Biochemist: The target is the KorC repressor protein from Halopseudomonas xinjiangensis: MEIPPPYTPKQAYVPTVSLLPYDGGWQAPDREAVRAVLTKAKLDPRLASDFLGVSRKEVNRWTTGEGDVPFACWALLCWRAGVGFTEVWW

The starting nanobody, numbered sequentially along its chain, is: EVQLVESGGGLVRAGGSLRLSCAASLRSSGIMILNAGWFRQDPGKEREFVAAIRWKGRRTSYPDSVKGRFTISKDNARNAVYLQMNNLKPEDTAVYYCAVKVYLKDRDPIPTYWGQGTQVTVSS

Backbone model:
Amino acid sequence: MEIPPPYTPKQAYVPTVSLLPYDGGWQAPDREAVRAVLTKAKLDPRLASDFLGVSRKEVNRWTTGEGDVPFACWALLCWRAGVGFTEVWW
Amino acid sequence: EVQLVESGGGLVRAGGSLRLSCAASLRSSGIMILNAGWFRQDPGKEREFVAAIRWKGRRTSYPDSVKGRFTISKDNARNAVYLQMNNLKPEDTAVYYCAVKVYLKDRDPIPTYWGQGTQVTVSS
């Protein structure tokens, strides 16, 4: 008798509003989205600090929700993670 | 969720100017305009892109057919979009539509809302 496979965990969710261009309505993601993108990019806070050229303290602030990730840092993390931005119409 | 009303169309001679206005009414505070634009459709042809503007920034986009003659602008406080049309030509005759793309907090697609259109007629 076959055991049903476990539920595939719901893929970590990145809201569409965080994948917009900066001038297209971008809003900073919450800590859960930051953590998901870091995991997909295979970056812990130390490696992310090295990759982005920012302090580990700053990366930790993003992952705990104590501060918003800046757009440029977020865009680089998404690029590294293979998470594509959404082009809004025009 | 969003109602758009265009105004400012009419009859004008070639070489003239018109300014179109579009007022957006948002049904709730959870609606965020992301982009706005103008399209036109003349009888017997497909709807054509005319101009677009980013709502947060100032970036604009135009096709070659209107570049240098038409200018899109906005007033974020009034939720209004404008199209200044200069050096009008008979081929600019069409029904002009305002459009907005919006983010809805409880829905994660980015829907587009359209106005009813305003007629622009350019005579020679």

Structural biologist: Every structure and binding effect here is computed, not measured.

Biochemist: Round one is T112D in the binder's CDR3, where Thr112 has no consistent target contact. If built, would the variant beat the starting design?

Structural biologist: Probably not; they're predicted to be about even. Asp112 touches and hydrogen-bonds to target Trp90, but the cost of stripping water from a charged group may offset that. The starting design remains the incumbent.

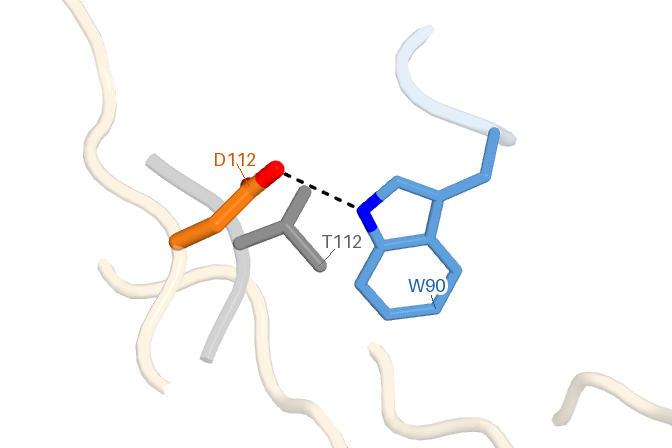
T112D beside target Trp90, with the old side chain gray, the new one orange and target residues blue. These views use one predicted model apiece and draw its polar contacts as dashes; only those that persist from model to model count as bonds in the text.

Biochemist: Gly37 in CDR1 grazes target Trp90. Would G37R tighten or loosen the grip?

Structural biologist: Loosen it, by prediction, so Gly37 stays. No reliable bound arrangement emerges, so I can only suspect that a long, charged side chain crowds the space for the tryptophan.

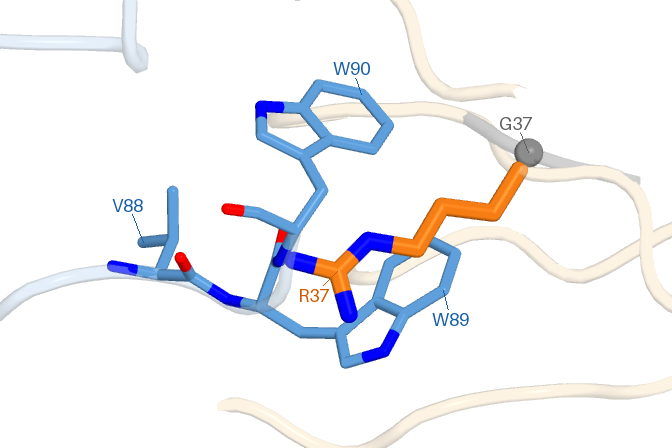
G37R overlaid on the incumbent's pose, with target Val88, Trp89 and Trp90.

Biochemist: Next come N35L and I110R. Binder Asn35 rests against target Trp90, and Ile110 in CDR3 against target Thr16 and Leu20. Is the pair bad news?

Structural biologist: Yes, predicted binding suffers, and neither is kept. The variant's placement is uncertain. Losing a polar amide or putting charge against a greasy patch could each be responsible.

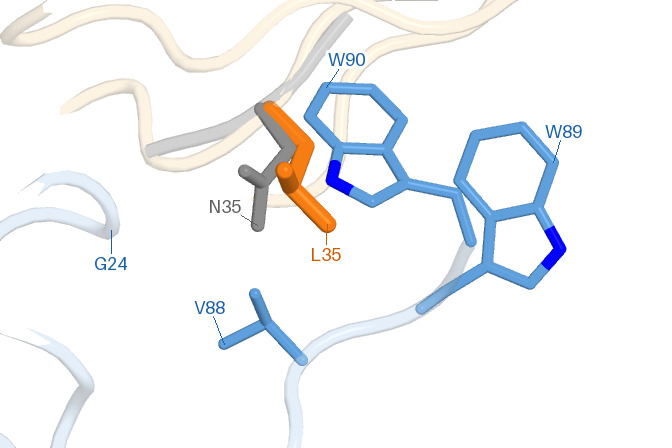
N35L overlaid on the incumbent's pose, with target Val88, Trp89 and Trp90.

Biochemist: Ala36 in CDR1 skims target Trp90. Arg54 in CDR2 touches target Asp23 and Gly24 and forms salt bridges with Asp23 and Glu87. What do A36L and R54L do together?

Structural biologist: They strengthen predicted binding, giving a new incumbent. Leu36 still only skims Trp90, while Leu54 gives up the salt bridges and lies against target Asp23, Val88 and Trp89. Binder Gly57 gains a backbone hydrogen bond with Asp23, Arg59 meets Trp89, and Lys101 bonds to Trp89's backbone. Hydrophobic contact may be worth more here than the charge pairs, though either change could contribute.

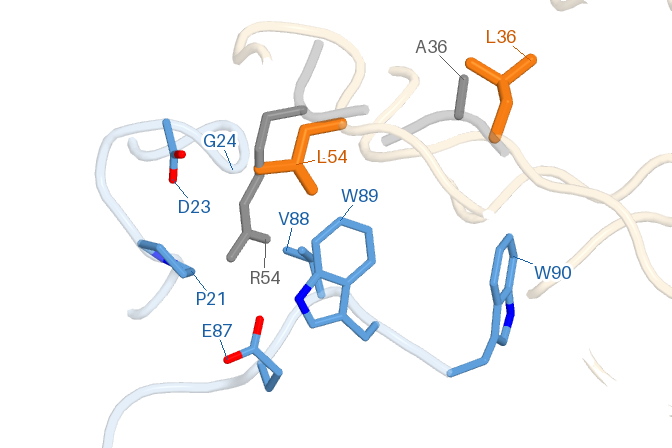
R54L and A36L, with target Asp23, Glu87, Val88, Trp89 and Trp90.

Biochemist: In this incumbent, binder Thr112 touches and hydrogen-bonds to target Trp90. With T112D now, is binding increased, decreased or unchanged?

Structural biologist: Greatly decreased in the prediction, so Thr112 stays. The binder settles differently, with Asp112 bonding to target Trp89, and binder Asn35 loses its hold on target Val88 and Trp90. Threonine now has a role, which probably makes replacing it costlier.

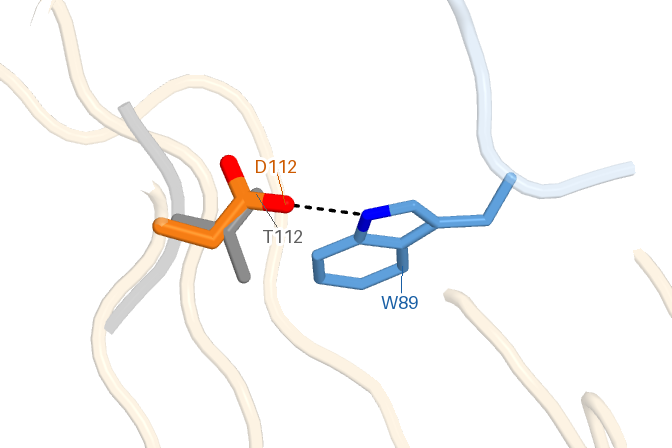
T112D near target Trp89, with the old binder overlaid on the new pose.

Biochemist: Pro109 in CDR3 makes no lasting target contact. Give me a call on P109S: keep, cut or indifferent?

Structural biologist: Keep; predicted binding improves, and this becomes the incumbent. Ser109 makes no lasting contact either, so contacts don't explain it. Removing proline's backbone constraint may help the loop settle.

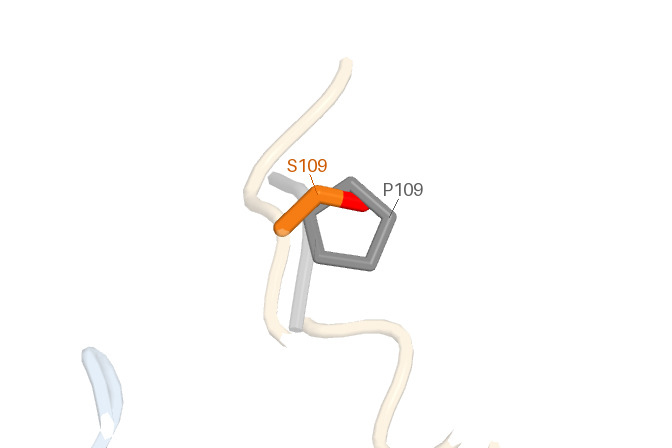
P109S, with no target residue close enough to be drawn.

Biochemist: Met32 in CDR1 leans on target Gly25, and Thr60 in CDR2 brushes target Trp89. Would a variant with M32Y and T60I beat the incumbent?

Structural biologist: Most likely, yes; it's predicted to bind better and takes over. Tyr32 only grazes target Gln27, and Ile60 has no stable contact, so the benefit looks indirect. Binder Asn35 gains contact with target Trp89 and a hydrogen bond to Trp90, while Arg59 switches its salt bridge from target Asp23 to Glu87. I can't divide the credit between the changes.

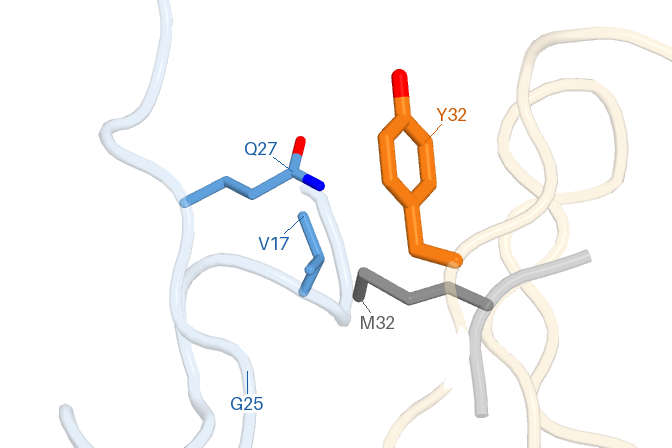
M32Y, with target Val17, Gly25 and Gln27.

Biochemist: Leu34 in CDR1 sits against target Leu20, and Gly57 in CDR2 just reaches target Asp23. Would L34I with G57D tighten or loosen the grip?

Structural biologist: Loosen it sharply, the prediction says, so both go. Ile34 keeps Leu20 and adds target Val88, but Asp57 puts negative charge beside Asp23. Repulsion is a plausible culprit, though it isn't isolated. Binder Asn35's bond to target Trp90 and Arg59's bridge to target Glu87 also disappear.

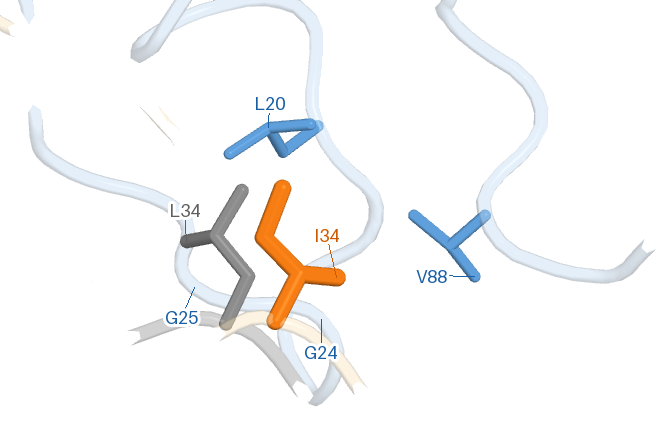
L34I, with target Leu20, Gly24, Gly25 and Val88.

Biochemist: Binder Thr112 now rests against target Trp90 without a hydrogen bond. Is T112D bad news in this setting?

Structural biologist: Yes, modelled binding suffers, and threonine stays. Asp112 bonds to Trp90, but binder Asn35 loses its own bond to that residue, and Arg59 loses its bridge to target Glu87. The new bond seems to come at the expense of a better arrangement.

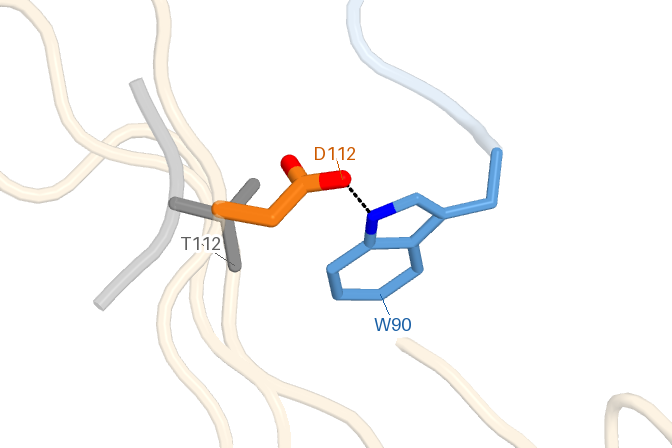
T112D, with target Trp90.

Biochemist: What does T112D do when paired with G57S? Binder Thr112 contacts target Trp90, and Gly57 is at the edge of target Asp23.

Structural biologist: The pair greatly weakens predicted binding and is dropped. Ser57 bonds to Asp23's backbone, but Asp112 holds no consistent contact, and the same Asn35 and Arg59 links vanish. The fall exceeds that for T112D alone, hinting that position 57 prefers glycine's small size or flexibility.

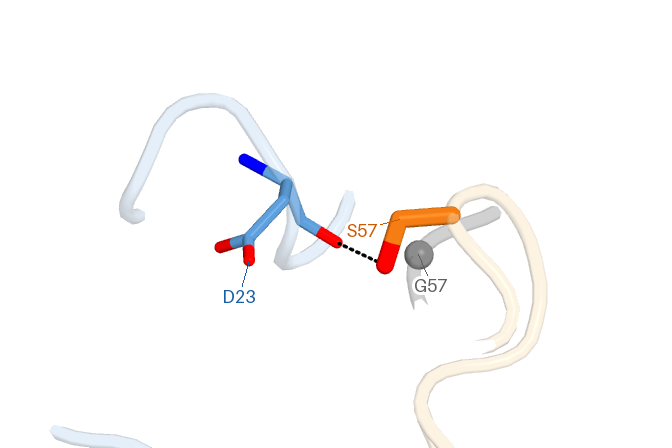
G57S, with target Asp23.

Biochemist: Ile53 in CDR2 hardly reaches target Trp89, and Tyr103 in CDR3 lies against target Val17. How would you classify binding with I53F and Y103E?

Structural biologist: Predicted to be greatly decreased; neither is kept. There is no trustworthy bound structure to interpret. Glutamate is a poor chemical partner for valine, and phenylalanine could distort CDR2, but both explanations are guesses.

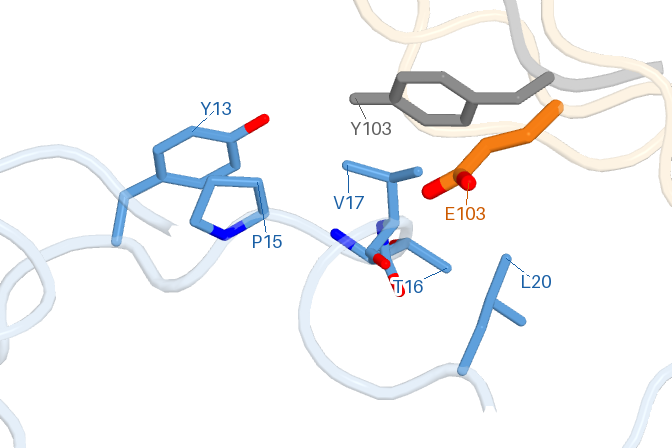
Y103E overlaid on the incumbent's pose, with target Thr16, Val17 and Leu20.

Biochemist: Lys101 in CDR3 lies along target Val88 and Trp90. What's your call on K101R?

Structural biologist: Cut; predicted binding is far worse. Arg101 bonds to the backbones of target Gly24 and Glu87 and touches Trp89. The binder repositions, losing Asn35's bonds to Val88 and Trp90 and Phe39's contact with Trp90. The charge is the same, so arginine's broader head and extra hydrogen-bond donors probably favor a poorer fit.

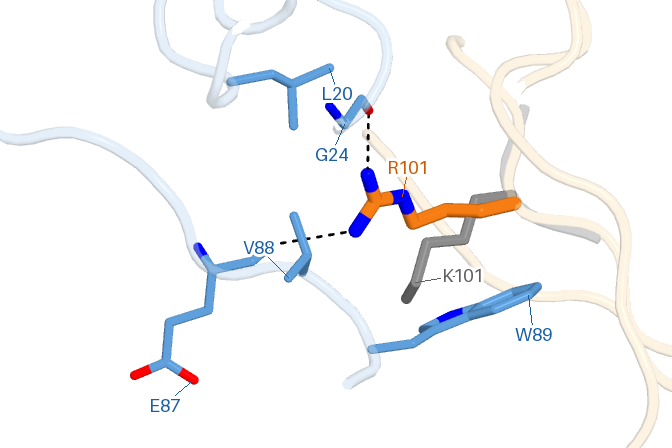
K101R, with target Gly24, Glu87, Val88 and Trp89, and the old binder overlaid on the new pose.

Biochemist: Now I53F comes with R59L. Binder Ile53 brushes target Trp89, while Arg59 in CDR2 leans on Trp89 and pairs with target Glu87. Would this beat the incumbent?

Structural biologist: Probably not; it's predicted to fall far short, with no dependable placement on the target. Leucine cannot form the salt bridge, but both poor variants carrying Phe53 leave that change under suspicion too. Both are discarded.

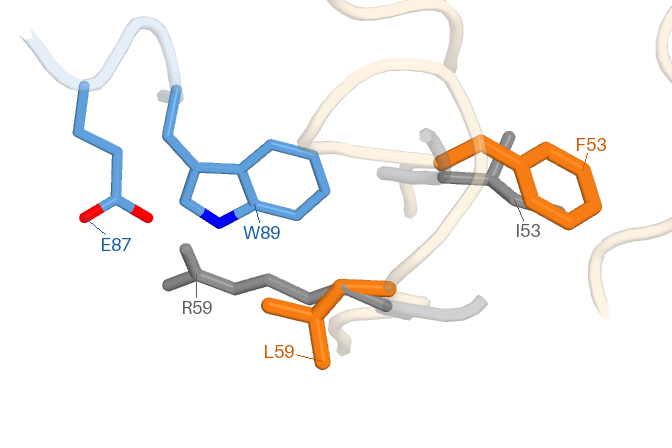
R59L and I53F overlaid on the incumbent's pose, with target Glu87 and Trp89.

Biochemist: In CDR3, Ala99 touches target Trp90. Asp108 touches target Pro15 and Thr16, hydrogen-bonding to Thr16's backbone and side chain. Would A99P with D108T tighten or loosen the grip?

Structural biologist: The predicted grip loosens, so the incumbent stands. Pro99 still touches Trp90. Thr108 meets target Tyr13 and bonds to Thr16 only through its own backbone. Losing the carboxylate's bonds may matter, as may proline's rigidity.

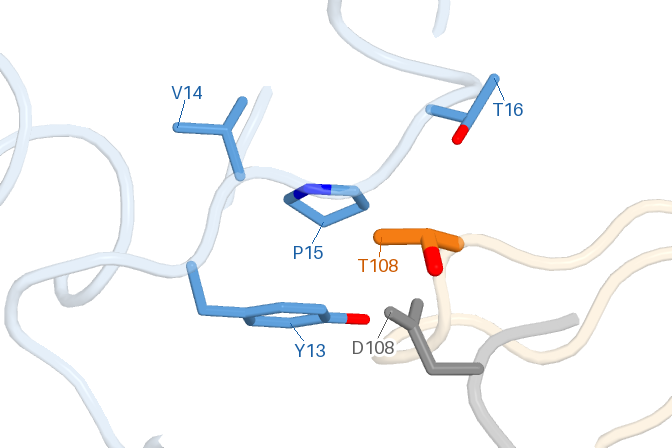
D108T, with target Tyr13, Pro15 and Thr16, and the old binder overlaid on the new pose.

Biochemist: Is D108N alone bad news, given binder Asp108's hold on target Pro15 and Thr16?

Structural biologist: Yes, computed binding suffers, and aspartate stays. Asn108 keeps those contacts and adds target Tyr13 and a bond to Val14's backbone. However, binder Leu34 leaves target Leu20, and Asn35 loses its bond to target Val88's backbone. The charged carboxylate may anchor the loop better, despite touching less.

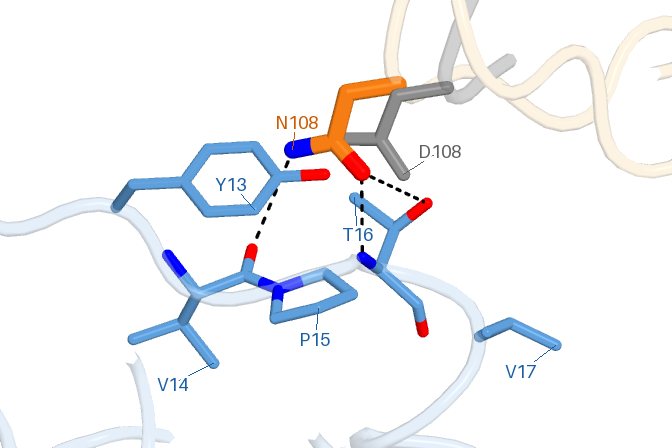
D108N, with target Tyr13, Val14, Pro15 and Thr16.

Biochemist: What does I53Y do by itself, given binder Ile53's marginal contact with target Trp89?

Structural biologist: It weakens predicted binding severely and is dropped. Tyr53 finds no regular target contact, binder Ala52 and Asn35 lose Trp89, and Asn35's bond to target Trp90 goes. Together with the phenylalanine variants, this suggests an aromatic ring here disturbs how neighboring residues are presented.

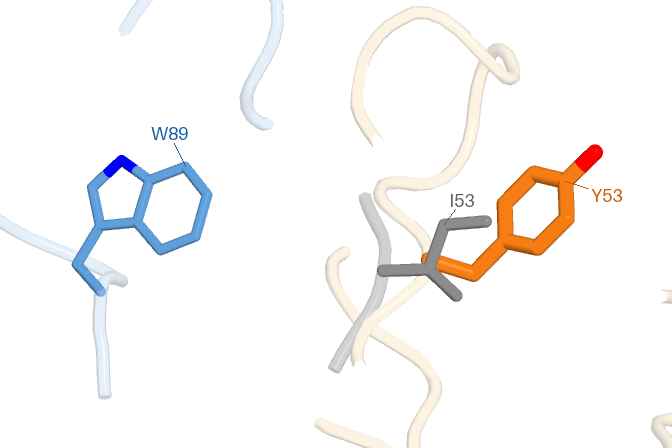
I53Y, with target Trp89.

Biochemist: Binder Tyr32 grazes target Gln27, and Leu36 grazes target Trp90. With Y32L and the reversion L36A, is binding increased, decreased or unchanged?

Structural biologist: Decreased, as modelled, so Tyr32 and Leu36 stay. The replacements graze the same partners, yet binder Asn35 loses its Trp90 bond, and Arg59 leaves target Glu87 and Trp89 for Asp23. One or both larger residues may support the binder's shape.

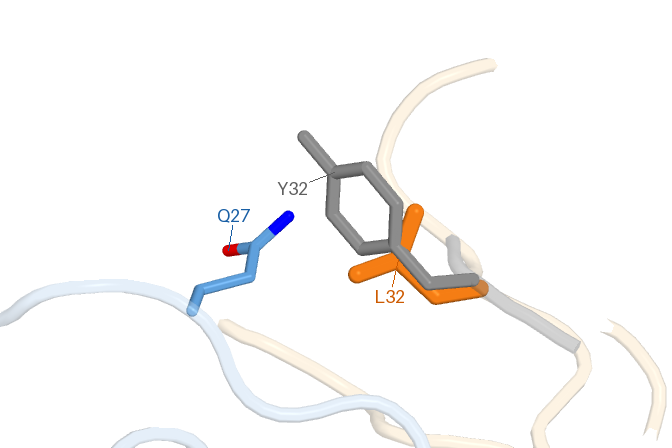
Y32L, with target Gln27.

Biochemist: Binder Leu34 contacts target Leu20, and Tyr103 contacts target Val17. Keep, cut or indifferent on L34V with Y103L?

Structural biologist: Cut; predicted binding worsens. Val34 trades Leu20 for target Val88, while Leu103 keeps Val17 and adds target Thr16. Binder Asn35's Trp90 bond and Arg59's Glu87 bridge are lost again. Smaller side chains may seat the binder differently, though I can't single out either.

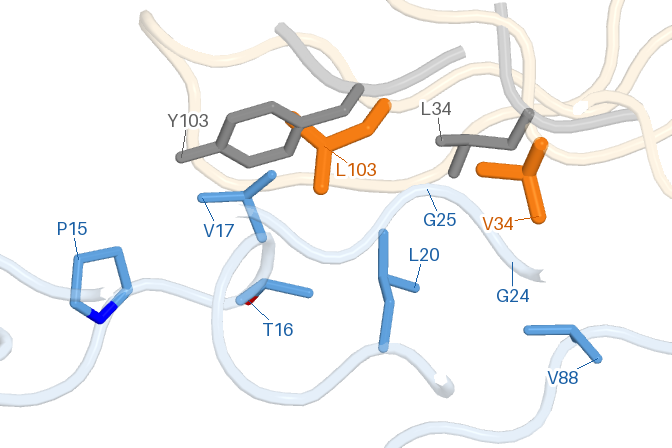
L34V and Y103L, with target Thr16, Val17, Leu20 and Val88.

Biochemist: Which design comes out best overall?

Structural biologist: The one from round seven, carrying M32Y, A36L, R54L, T60I and P109S. It's predicted to bind far better than the start, with a confidently modelled interface: EVQLVESGGGLVRAGGSLRLSCAASLRSSGIYILNLGWFRQDPGKEREFVAAILWKGRRISYPDSVKGRFTISKDNARNAVYLQMNNLKPEDTAVYYCAVKVYLKDRDSIPTYWGQGTQVTVSS

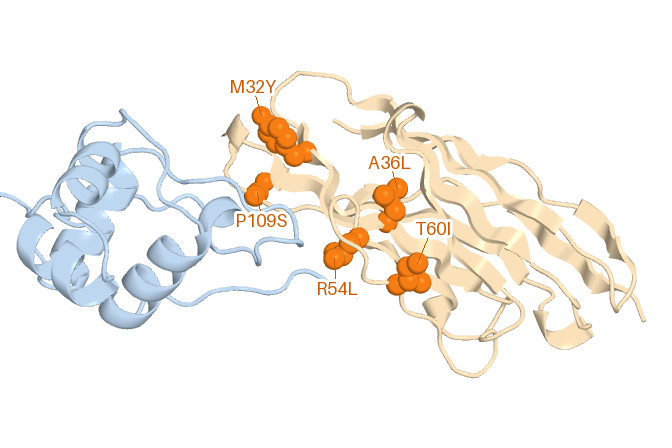
The whole final complex, with the target pale blue, the binder pale orange and side chains that differ from the start as orange spheres.

Biochemist: So what does this target want from a binder?

Structural biologist: The predictions favor enclosing its terminal Val88, Trp89 and Trp90. Binder Phe39, Phe49 and Trp114 offer aromatic surfaces to Trp90, alongside small Ala52 and Ala99, neutral Thr112 and slender Lys101. Leu54 and Arg59 lie against Trp89. Polar links accompany that packing: binder Asn35 bonds to Val88's backbone and Trp90, Ser61 bonds to Trp89, and Arg59 pairs with target Glu87.

At the target's Pro15 to Leu20 stretch, they favor a carboxylate at binder 108 for Thr16, with Leu34, Tyr103 and Ile110 covering Leu20, Val17 and Thr16, respectively.

They disfavor arginine at binder 37 or 101, aromatics at 53, aspartate at 112 once threonine is engaged, and, less certainly, replacing Gly57. Extra hydrogen bonds often fail to raise predicted binding when the arrangement around the two tryptophans is disturbed.